# Fitting a minibinder to an acidic site with an aromatic loop

How can a binder satisfy a surface crowded with carboxylates while also covering the aromatic rings among them? Salt bridges compete with water, and covering a ring can bury the charges beside it. This is the problem posed by a DUF4240 domain-containing protein from an unclassified Kitasatospora.

Target sequence: MTDVLAELPLERILDYDERFHAVHESVYRWDVWAASYLIGGWFSDDGFIDFRAGLISLGREWFERVAAAPDSLADHPLVDSSGSVDDLEEALLQEDANYAALGAYARVTGVKDSYYDAQEARAASRPKREDIEPDMGEKWDFEDDGEMRRRLPRLAALCLEKDDDDEEGDED

Starting 76-residue minibinder: NRAKYLRRFMKKVLSRKYSLRRLNRIYNFLKELLEEAKEKGTEEAKEEIEILESFLEQVKEMIDEAEEEEEERERR

Folding the sequences together gives this model.
């Protein structure tokens, strides 16, 4: 993506960046984060930023399906016949997509941090508006397997091993 | 339960081949969790600290191996 963007005029690079961030923010929700947690096994802010870029990289059809119902990722063709999500996780590892506009802008200008100045200047030229916190929905404990199975049953079935099979019984 | 989560996550990470960038992100995340656990100072945090210190050591070894492989490829 960076190579494609670097062939564009600087304003077109920033136009792409704005659309990317808007789409990226549209899935800033706890239920999407829970899907990220199940597939990738962690819940850091950086991990979720990368996961959302990965969702965009899956294409419009799958992005819209996941945005409507994150559990629908269990239907993705990259989930193999054994129920493994490894290929899906690898396809979602598109962290470089978060930096495509930054990299392209710096390449065209020859100035490493020129993107941030341009972004700030563009924001300053817009009418001020009050930003509203995105509605992230209901938060739950991602380390609670029962809640995960209730909230995202299909992904949980693929990603969480049965406790009985692992048998780390804390029967005590 | 943090300890159960960390053991599950460790099993996953040690069974996969991640890029050097991904391994460094995982390493930094685990360091943050370790700092949080040390600040708690609770009995529950002691088990978390032991798991996290072991996990960090193993991820560091994975990072070192990945860096050596990159250096060998660059030398041809």
């Amino acid at each position: 993506m960076t190579d494609v963007l670097a062939e564009l005029p600087l304003e077109r690079i920033l136009d792409y960046d704005e659309r990317f961030h808007a789409v990226h923010e549209s899935v800033y929700r706890w239920d999407v984060w829970a899907a990220s947690y199940l597939i990738g096994g962690w819940f850091s802010d950086d991990g979720f930023i990368d996961f959302r870029a990965g969702l965009i990289s899956l294409g419009r059809e799958w992005f819209e399906r996941v945005a409507a119902a994150p559990d629908s990722l269990a239907d993705h063709p990259l989930v193999d016949s054994s129920g493994s999500v490894d290929d899906l996780e690898e396809a979602l590892l598109q962290e470089d997509a978060n930096y495509a506009a930054l990299g392209a802008y710096a390449r065209v200008t020859g100035v490493k941090d020129s993107y941030y100045d341009a972004q700030e200047a563009r924001a300053a030229s817009r009418p001020k508006r009050e930003d509203i916190e995105p509605d992230m929905g209901e938060k739950w404990d991602f380390e609670d397997d029962g809640e995960m199975r209730r909230r995202l049953p299909r992904l949980a079935a693929l990603c969480l091993e049965k406790d009985d099979d692992d048998e780390e019984g804390d029967e005590d | 339960n943090r300890a159960k989560y960390l053991r599950r996550f460790m099993k996953k990470v040690l069974s996969r081949k991640y890029s050097l960038r991904r391994l460094n992100r995982i390493y930094n995340f685990l360091k943050e969790l370790l700092e949080e656990a040390k600040e708690k100072g609770t009995e529950e945090a002691k088990e978390e600290i032991e798991i996290l210190e072991s996990f960090l050591e193993q991820v560091k070894e994975m990072i070192d191996e990945a860096e050596e492989e990159e250096e060998e490829r660059e030398r041809r």

The binder's first two helices meet the target loop spanning G41, W42, F43 and S44, while its arginines and lysines reach the surrounding acids. Each design below makes its swaps in the incumbent, the best binder so far. All structures and changes in binding are computed, and none is confirmed by measurement.

## The aromatic loop and its acidic rim

Design 1. Will the target be bound less tightly after R8A, K12A and R25Y?

Prediction: Yes, far less tightly. The swaps remove salt bridges to target D145, E89 and D50, respectively. No reliable pose emerges, so the tyrosine's own effect is unknown.

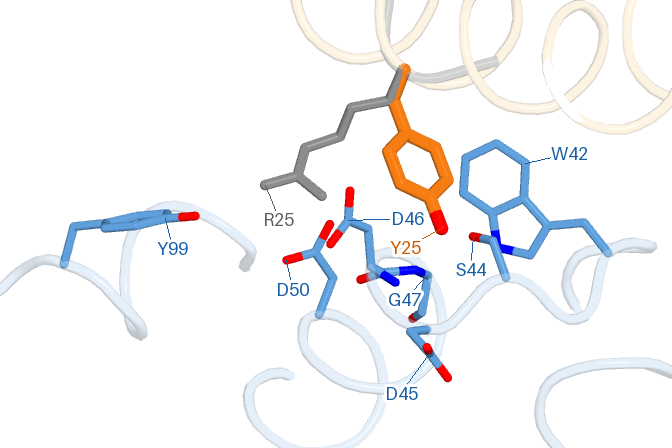
R25Y overlaid on the incumbent's pose near target W42, D46 and D50, with the old side chain gray, the new orange and target residues blue. Dashes in these pictures mark polar contacts in a single prediction; the description keeps to bonds found in a majority of the models.

Design 2. If R2L, F9N and K12N go into the binder, is the complex more or less stable?

Prediction: Much less stable, with no dependable placement. Binder F9 originally lies against target G41 and W42, a surface that polar asparagine probably suits poorly. The charges facing target E143 and E89 disappear too.

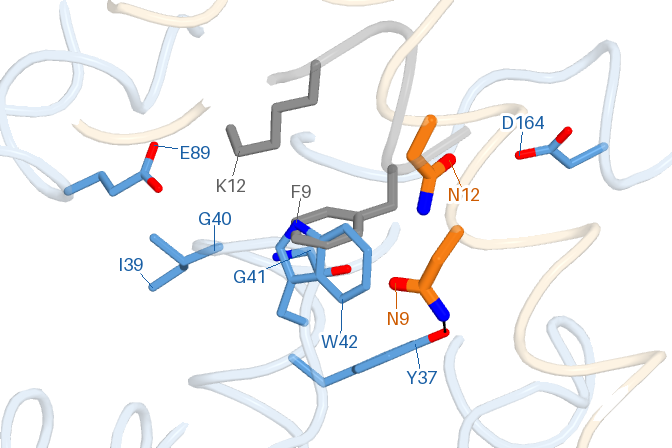
F9N and K12N beside target G41, W42 and E89.

Design 3. Do F9L, S19V and R21Y make a stronger or weaker binder?

Prediction: Far weaker. The binder gives up a ring against target W42 and a charge paired with target D96, whereas its S19 only grazes target E95. The new pose is too uncertain to assign blame.

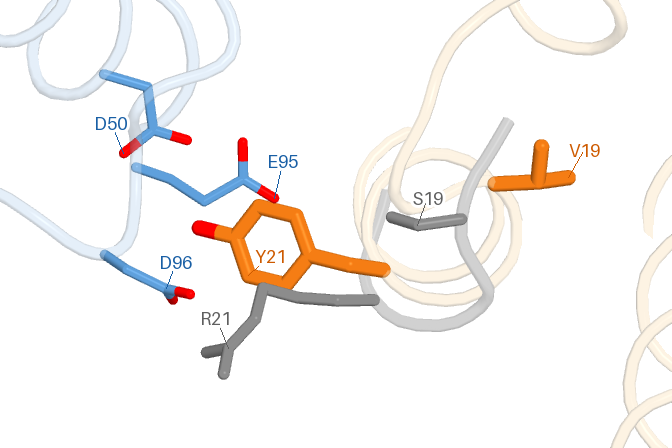
R21Y and S19V overlaid on the incumbent's pose near target D50, E95 and D96.

Design 4. How do R2A and I26V alter recognition of the target?

Prediction: Recognition worsens. Alanine forfeits the salt bridge to target E143. Valine still touches target W42, but the binder shifts, and its K12 and R25 lose hydrogen bonds to target I39 and Y99. New contacts from the binder's loop apparently fail to compensate.

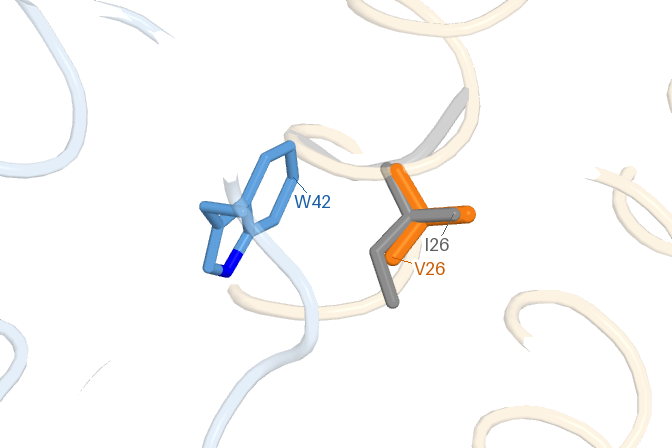
I26V beside target W42, with the incumbent overlaid on the new pose.

Design 5. Does combining K12A, R25N and I26A help or hurt?

Prediction: It hurts. Binder A12 loses the lysine's links to target I39 and E89, and binder A26 no longer reaches target W42. Of the arginine's partners, asparagine keeps only target D46. These shorter side chains probably leave the site underfilled.

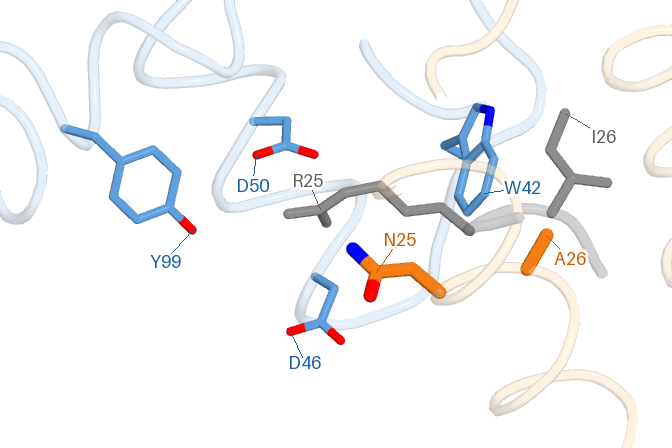
R25N and I26A near target W42, D46, D50 and Y99.

Design 6. Is a variant with S19A, R21Y and F29M expected to keep, gain or lose binding?

Prediction: Likely to lose binding. Methionine extends contact from target S44 to W42 and F43, but tyrosine trades the salt bridge with target D96 for contact with E95. Binder Y5 also loses its hydrogen bond to target G41. The polar losses may outweigh the extra packing.

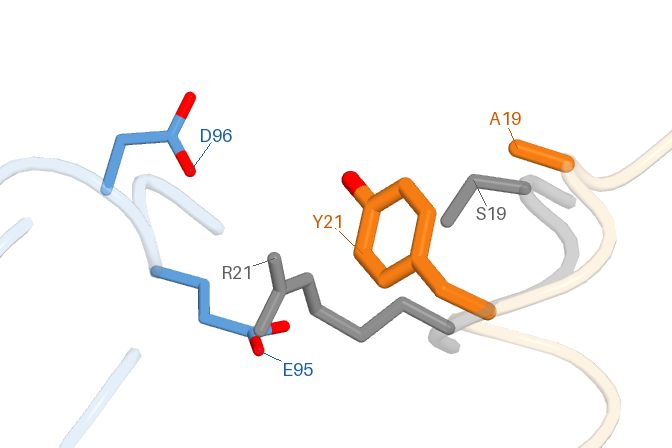
R21Y and S19A near target E95 and D96.

Design 7. Will the target be held less tightly after N1D, R8S and R22Q?

Prediction: Yes, less tightly, and in no well-defined arrangement. The departing arginines serve to pair with target D145 and to cover target W42 and L93. Every swap also makes the binder less positive, plausibly a handicap at an acidic site.

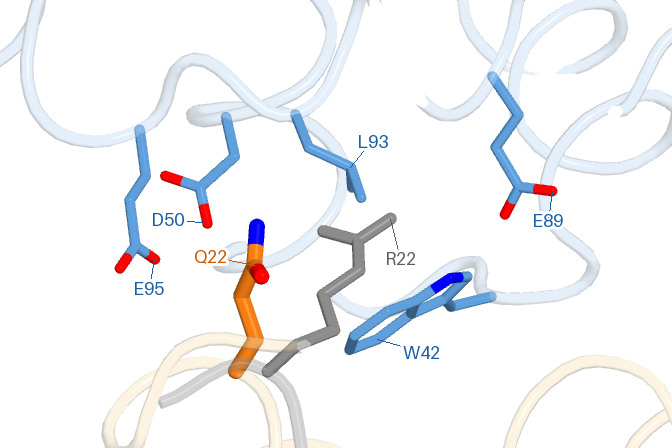
R22Q near target W42, D50 and L93.

Design 8. With K4I and Y18E, is the complex more or less stable?

Prediction: Far less stable. Isoleucine cannot keep the salt bridge to target D145, and glutamate replaces a hydrogen-bond partner of target E89 with a like charge. Repulsion is plausible, though no trustworthy pose shows it.

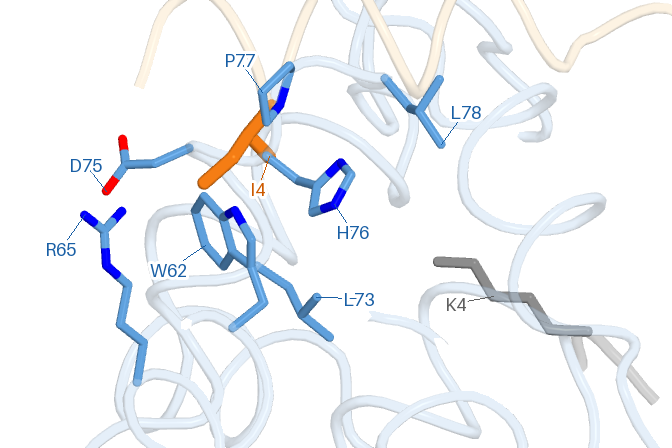
K4I overlaid on the incumbent's pose, with target residues including W62, R65 and H76.

## Around target W42 and D50

Design 9. Would you call the binder stronger or weaker with R22H and R25Y?

Prediction: Much stronger. Histidine keeps contact with target L93 and hydrogen-bonds to D50. Tyrosine lies against target W42, D46 and G47, while binder R21 takes over the old R25's links to target D50 and Y99. The pair seems to add a ring without leaving those polar groups unsatisfied. Both swaps carry forward into the new incumbent.

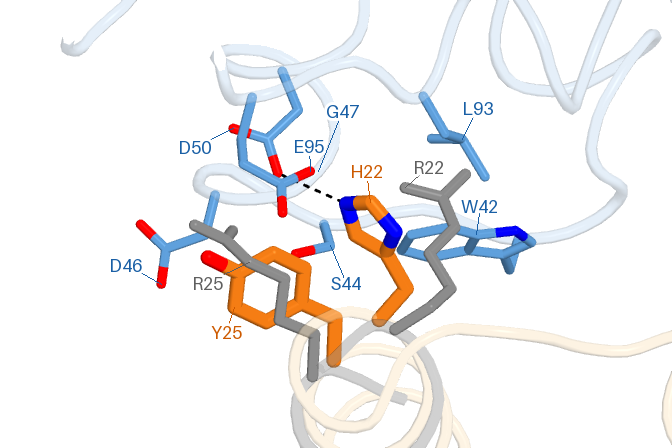
R25Y and R22H among target W42, D46, G47, D50 and L93.

Design 10. What do L14K and I26L do to recognition?

Prediction: Recognition worsens sharply, leaving no credible pose. Binder L14 has no lasting target contact, so lysine may disturb the binder's own fold. Leucine also changes the branching of a side chain that meets target W42.

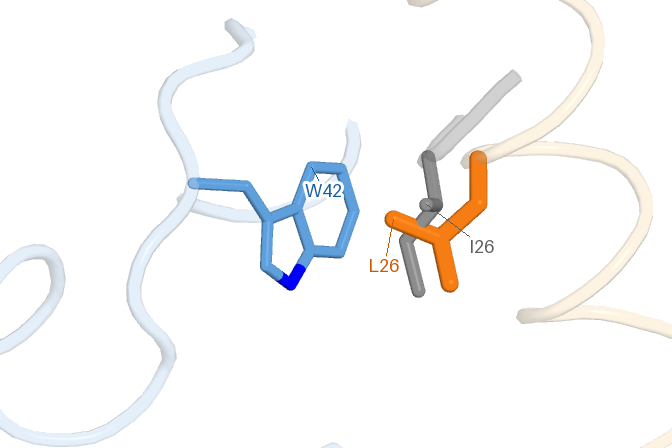
I26L beside target W42.

Design 11. Does pairing F9Q with I26L help or hurt?

Prediction: It hurts badly, and the binder cannot be placed reliably. Both original side chains rest on target W42. Making one polar while reshaping the other probably spoils that hydrophobic contact.

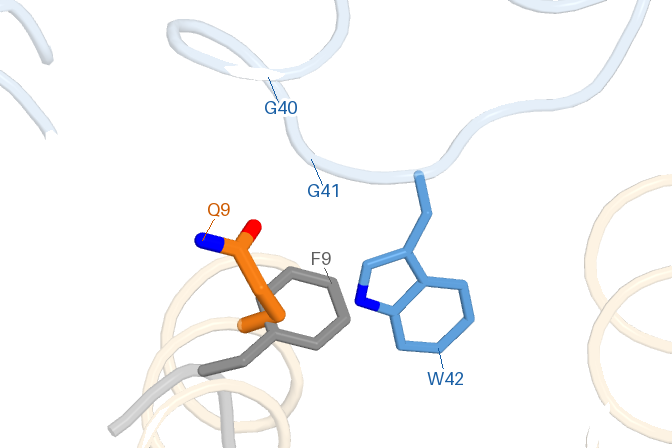
F9Q beside target G40, G41 and W42.

Design 12. Should the Y5S and I26T variant keep, gain or lose binding?

Prediction: Likely to lose a great deal. Binder Y5 covers target G41 and hydrogen-bonds to its backbone, while binder I26 meets target W42. Small polar replacements probably cover this loop poorly, although their placement is unresolved.

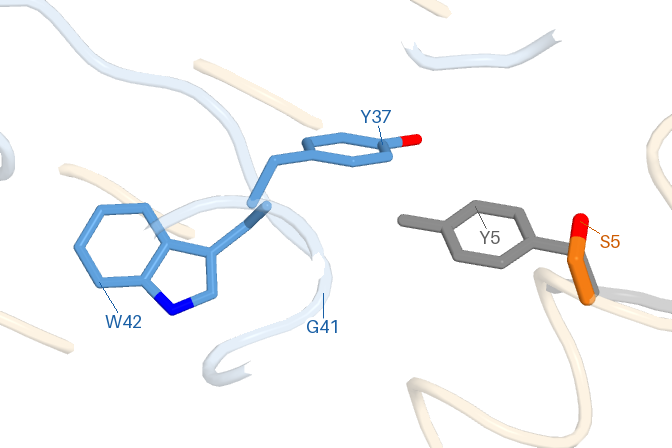
Y5S overlaid on the incumbent's pose near target Y37, G41 and W42.

Design 13. Will binding be less tight after R8Q, R21Q and H22N?

Prediction: Yes, less tight. The arginines' salt bridges, to target D163 and D50 in this incumbent, vanish along with the histidine's bond to D50. The binder shifts and finds hydrogen bonds to target D96 and E90, apparently poorer substitutes.

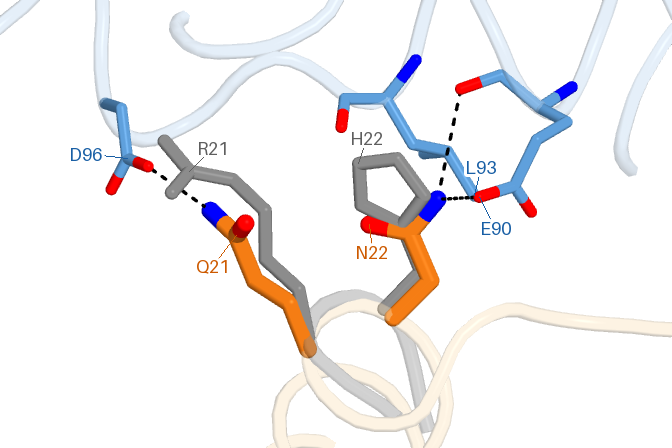
H22N and R21Q near target E90, L93 and D96, with the incumbent overlaid on the new pose.

## The target stretch from G41 to G47

Design 14. If Y5V, Y25D and F29Y go in together, is the complex more or less stable?

Prediction: More stable. Valine leaves target G41 for E143, and binder Y29 keeps the phenylalanine's contacts with target W42 and F43. Aspartate exchanges ring packing for hydrogen bonds to target W42, S44 and the G47 backbone, which may offset the like charge of nearby target D46. Binder R8 also picks up target D145 and L160. No swap can be credited alone, and all three enter the new incumbent.

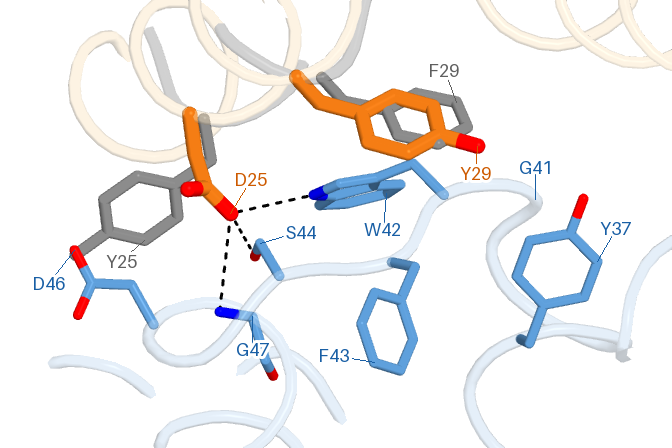
Y25D and F29Y near target W42, F43, S44, D46 and G47.

Design 15. Is the binder stronger or weaker with F9L and I26L?

Prediction: Weaker. Both leucines retain their predecessors' partners, so their own contacts do not explain the result. Binder D25 loses its bond to the target G47 backbone, perhaps reflecting a subtly altered fit.

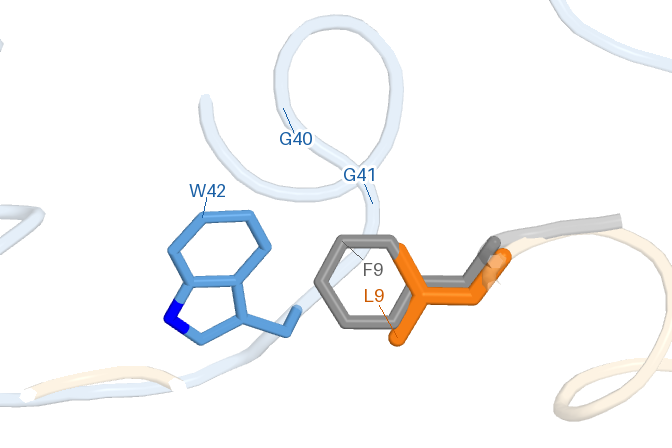
F9L beside target G40, G41 and W42.

## The target flank from D86 to E95

Design 16. How does recognition change with H22R and I26L?

Prediction: It worsens greatly. Arginine touches target W42 and L93 but lacks histidine's hydrogen bond to D50. Leucine still meets target W42, and binder D25 again loses its bond to target G47. The steeper fall than in design 15, which shares I26L, suggests that the histidine matters.

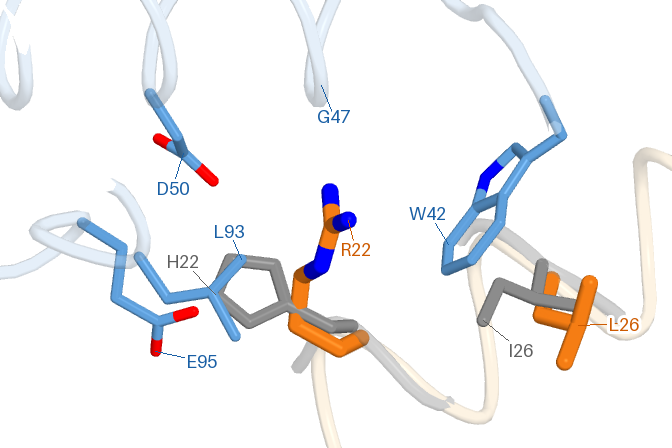
H22R and I26L near target W42, G47, D50 and L93.

Design 17. Do R16M and R21M help or hurt?

Prediction: They hurt. The methionines preserve packing against target D86, E89 and E95, but the salt bridges to target E89, D50 and E95 are gone. Charge appears to supply something that a long side chain alone cannot.

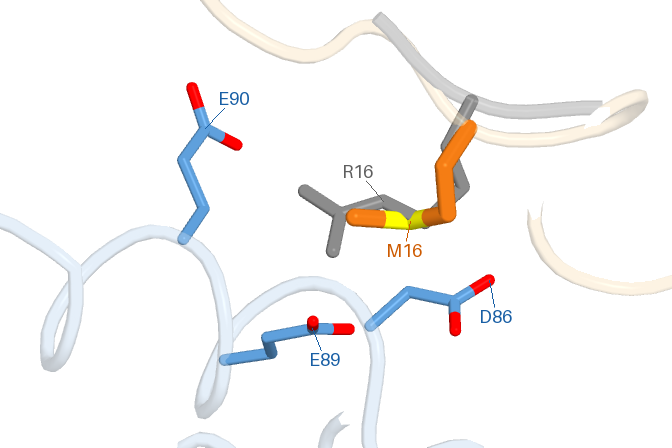
R16M near target D86, E89 and E90.

## The whole interface

The best overall is design 14, predicted to bind far better than the starting binder. Its net changes are Y5V, R22H, R25D and F29Y.

Final sequence: NRAKVLRRFMKKVLSRKYSLRHLNDIYNYLKELLEEAKEKGTEEAKEEIEILESFLEQVKEMIDEAEEEEEERERR

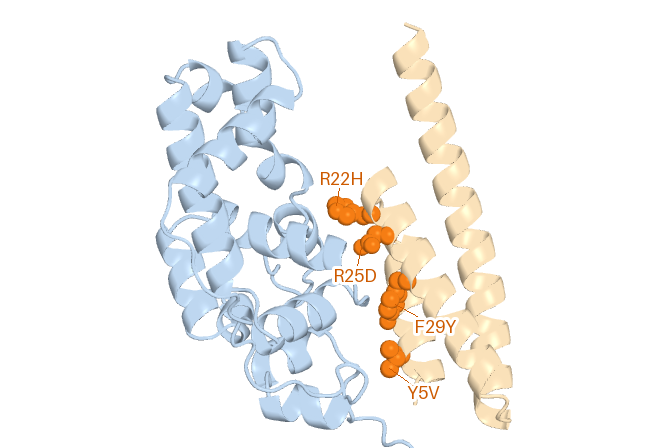
The final complex, with the target pale blue, the binder pale orange and side chains that differ from the start as orange spheres.

Because every design combines swaps, preferences at single positions remain inferences. The predictions favor hydrophobic cover for target W42, supplied by binder F9 and I26 with the rings of Y18 and Y29. Beside it, they favor compact hydrogen-bonding groups: binder H22 facing target D50, and binder D25 facing target W42, S44 and G47. Around the rim, they favor long positive side chains, with binder R2, R8, R16 and R21 pairing with acids and binder K12 reaching the target I39 backbone.

The predictions argue against neutralizing those charges, putting polar residues at binder positions 9 or 26, or assuming that leucine can stand in for either. An added acid seems best avoided unless, like binder D25, it has hydrogen-bond donors within reach.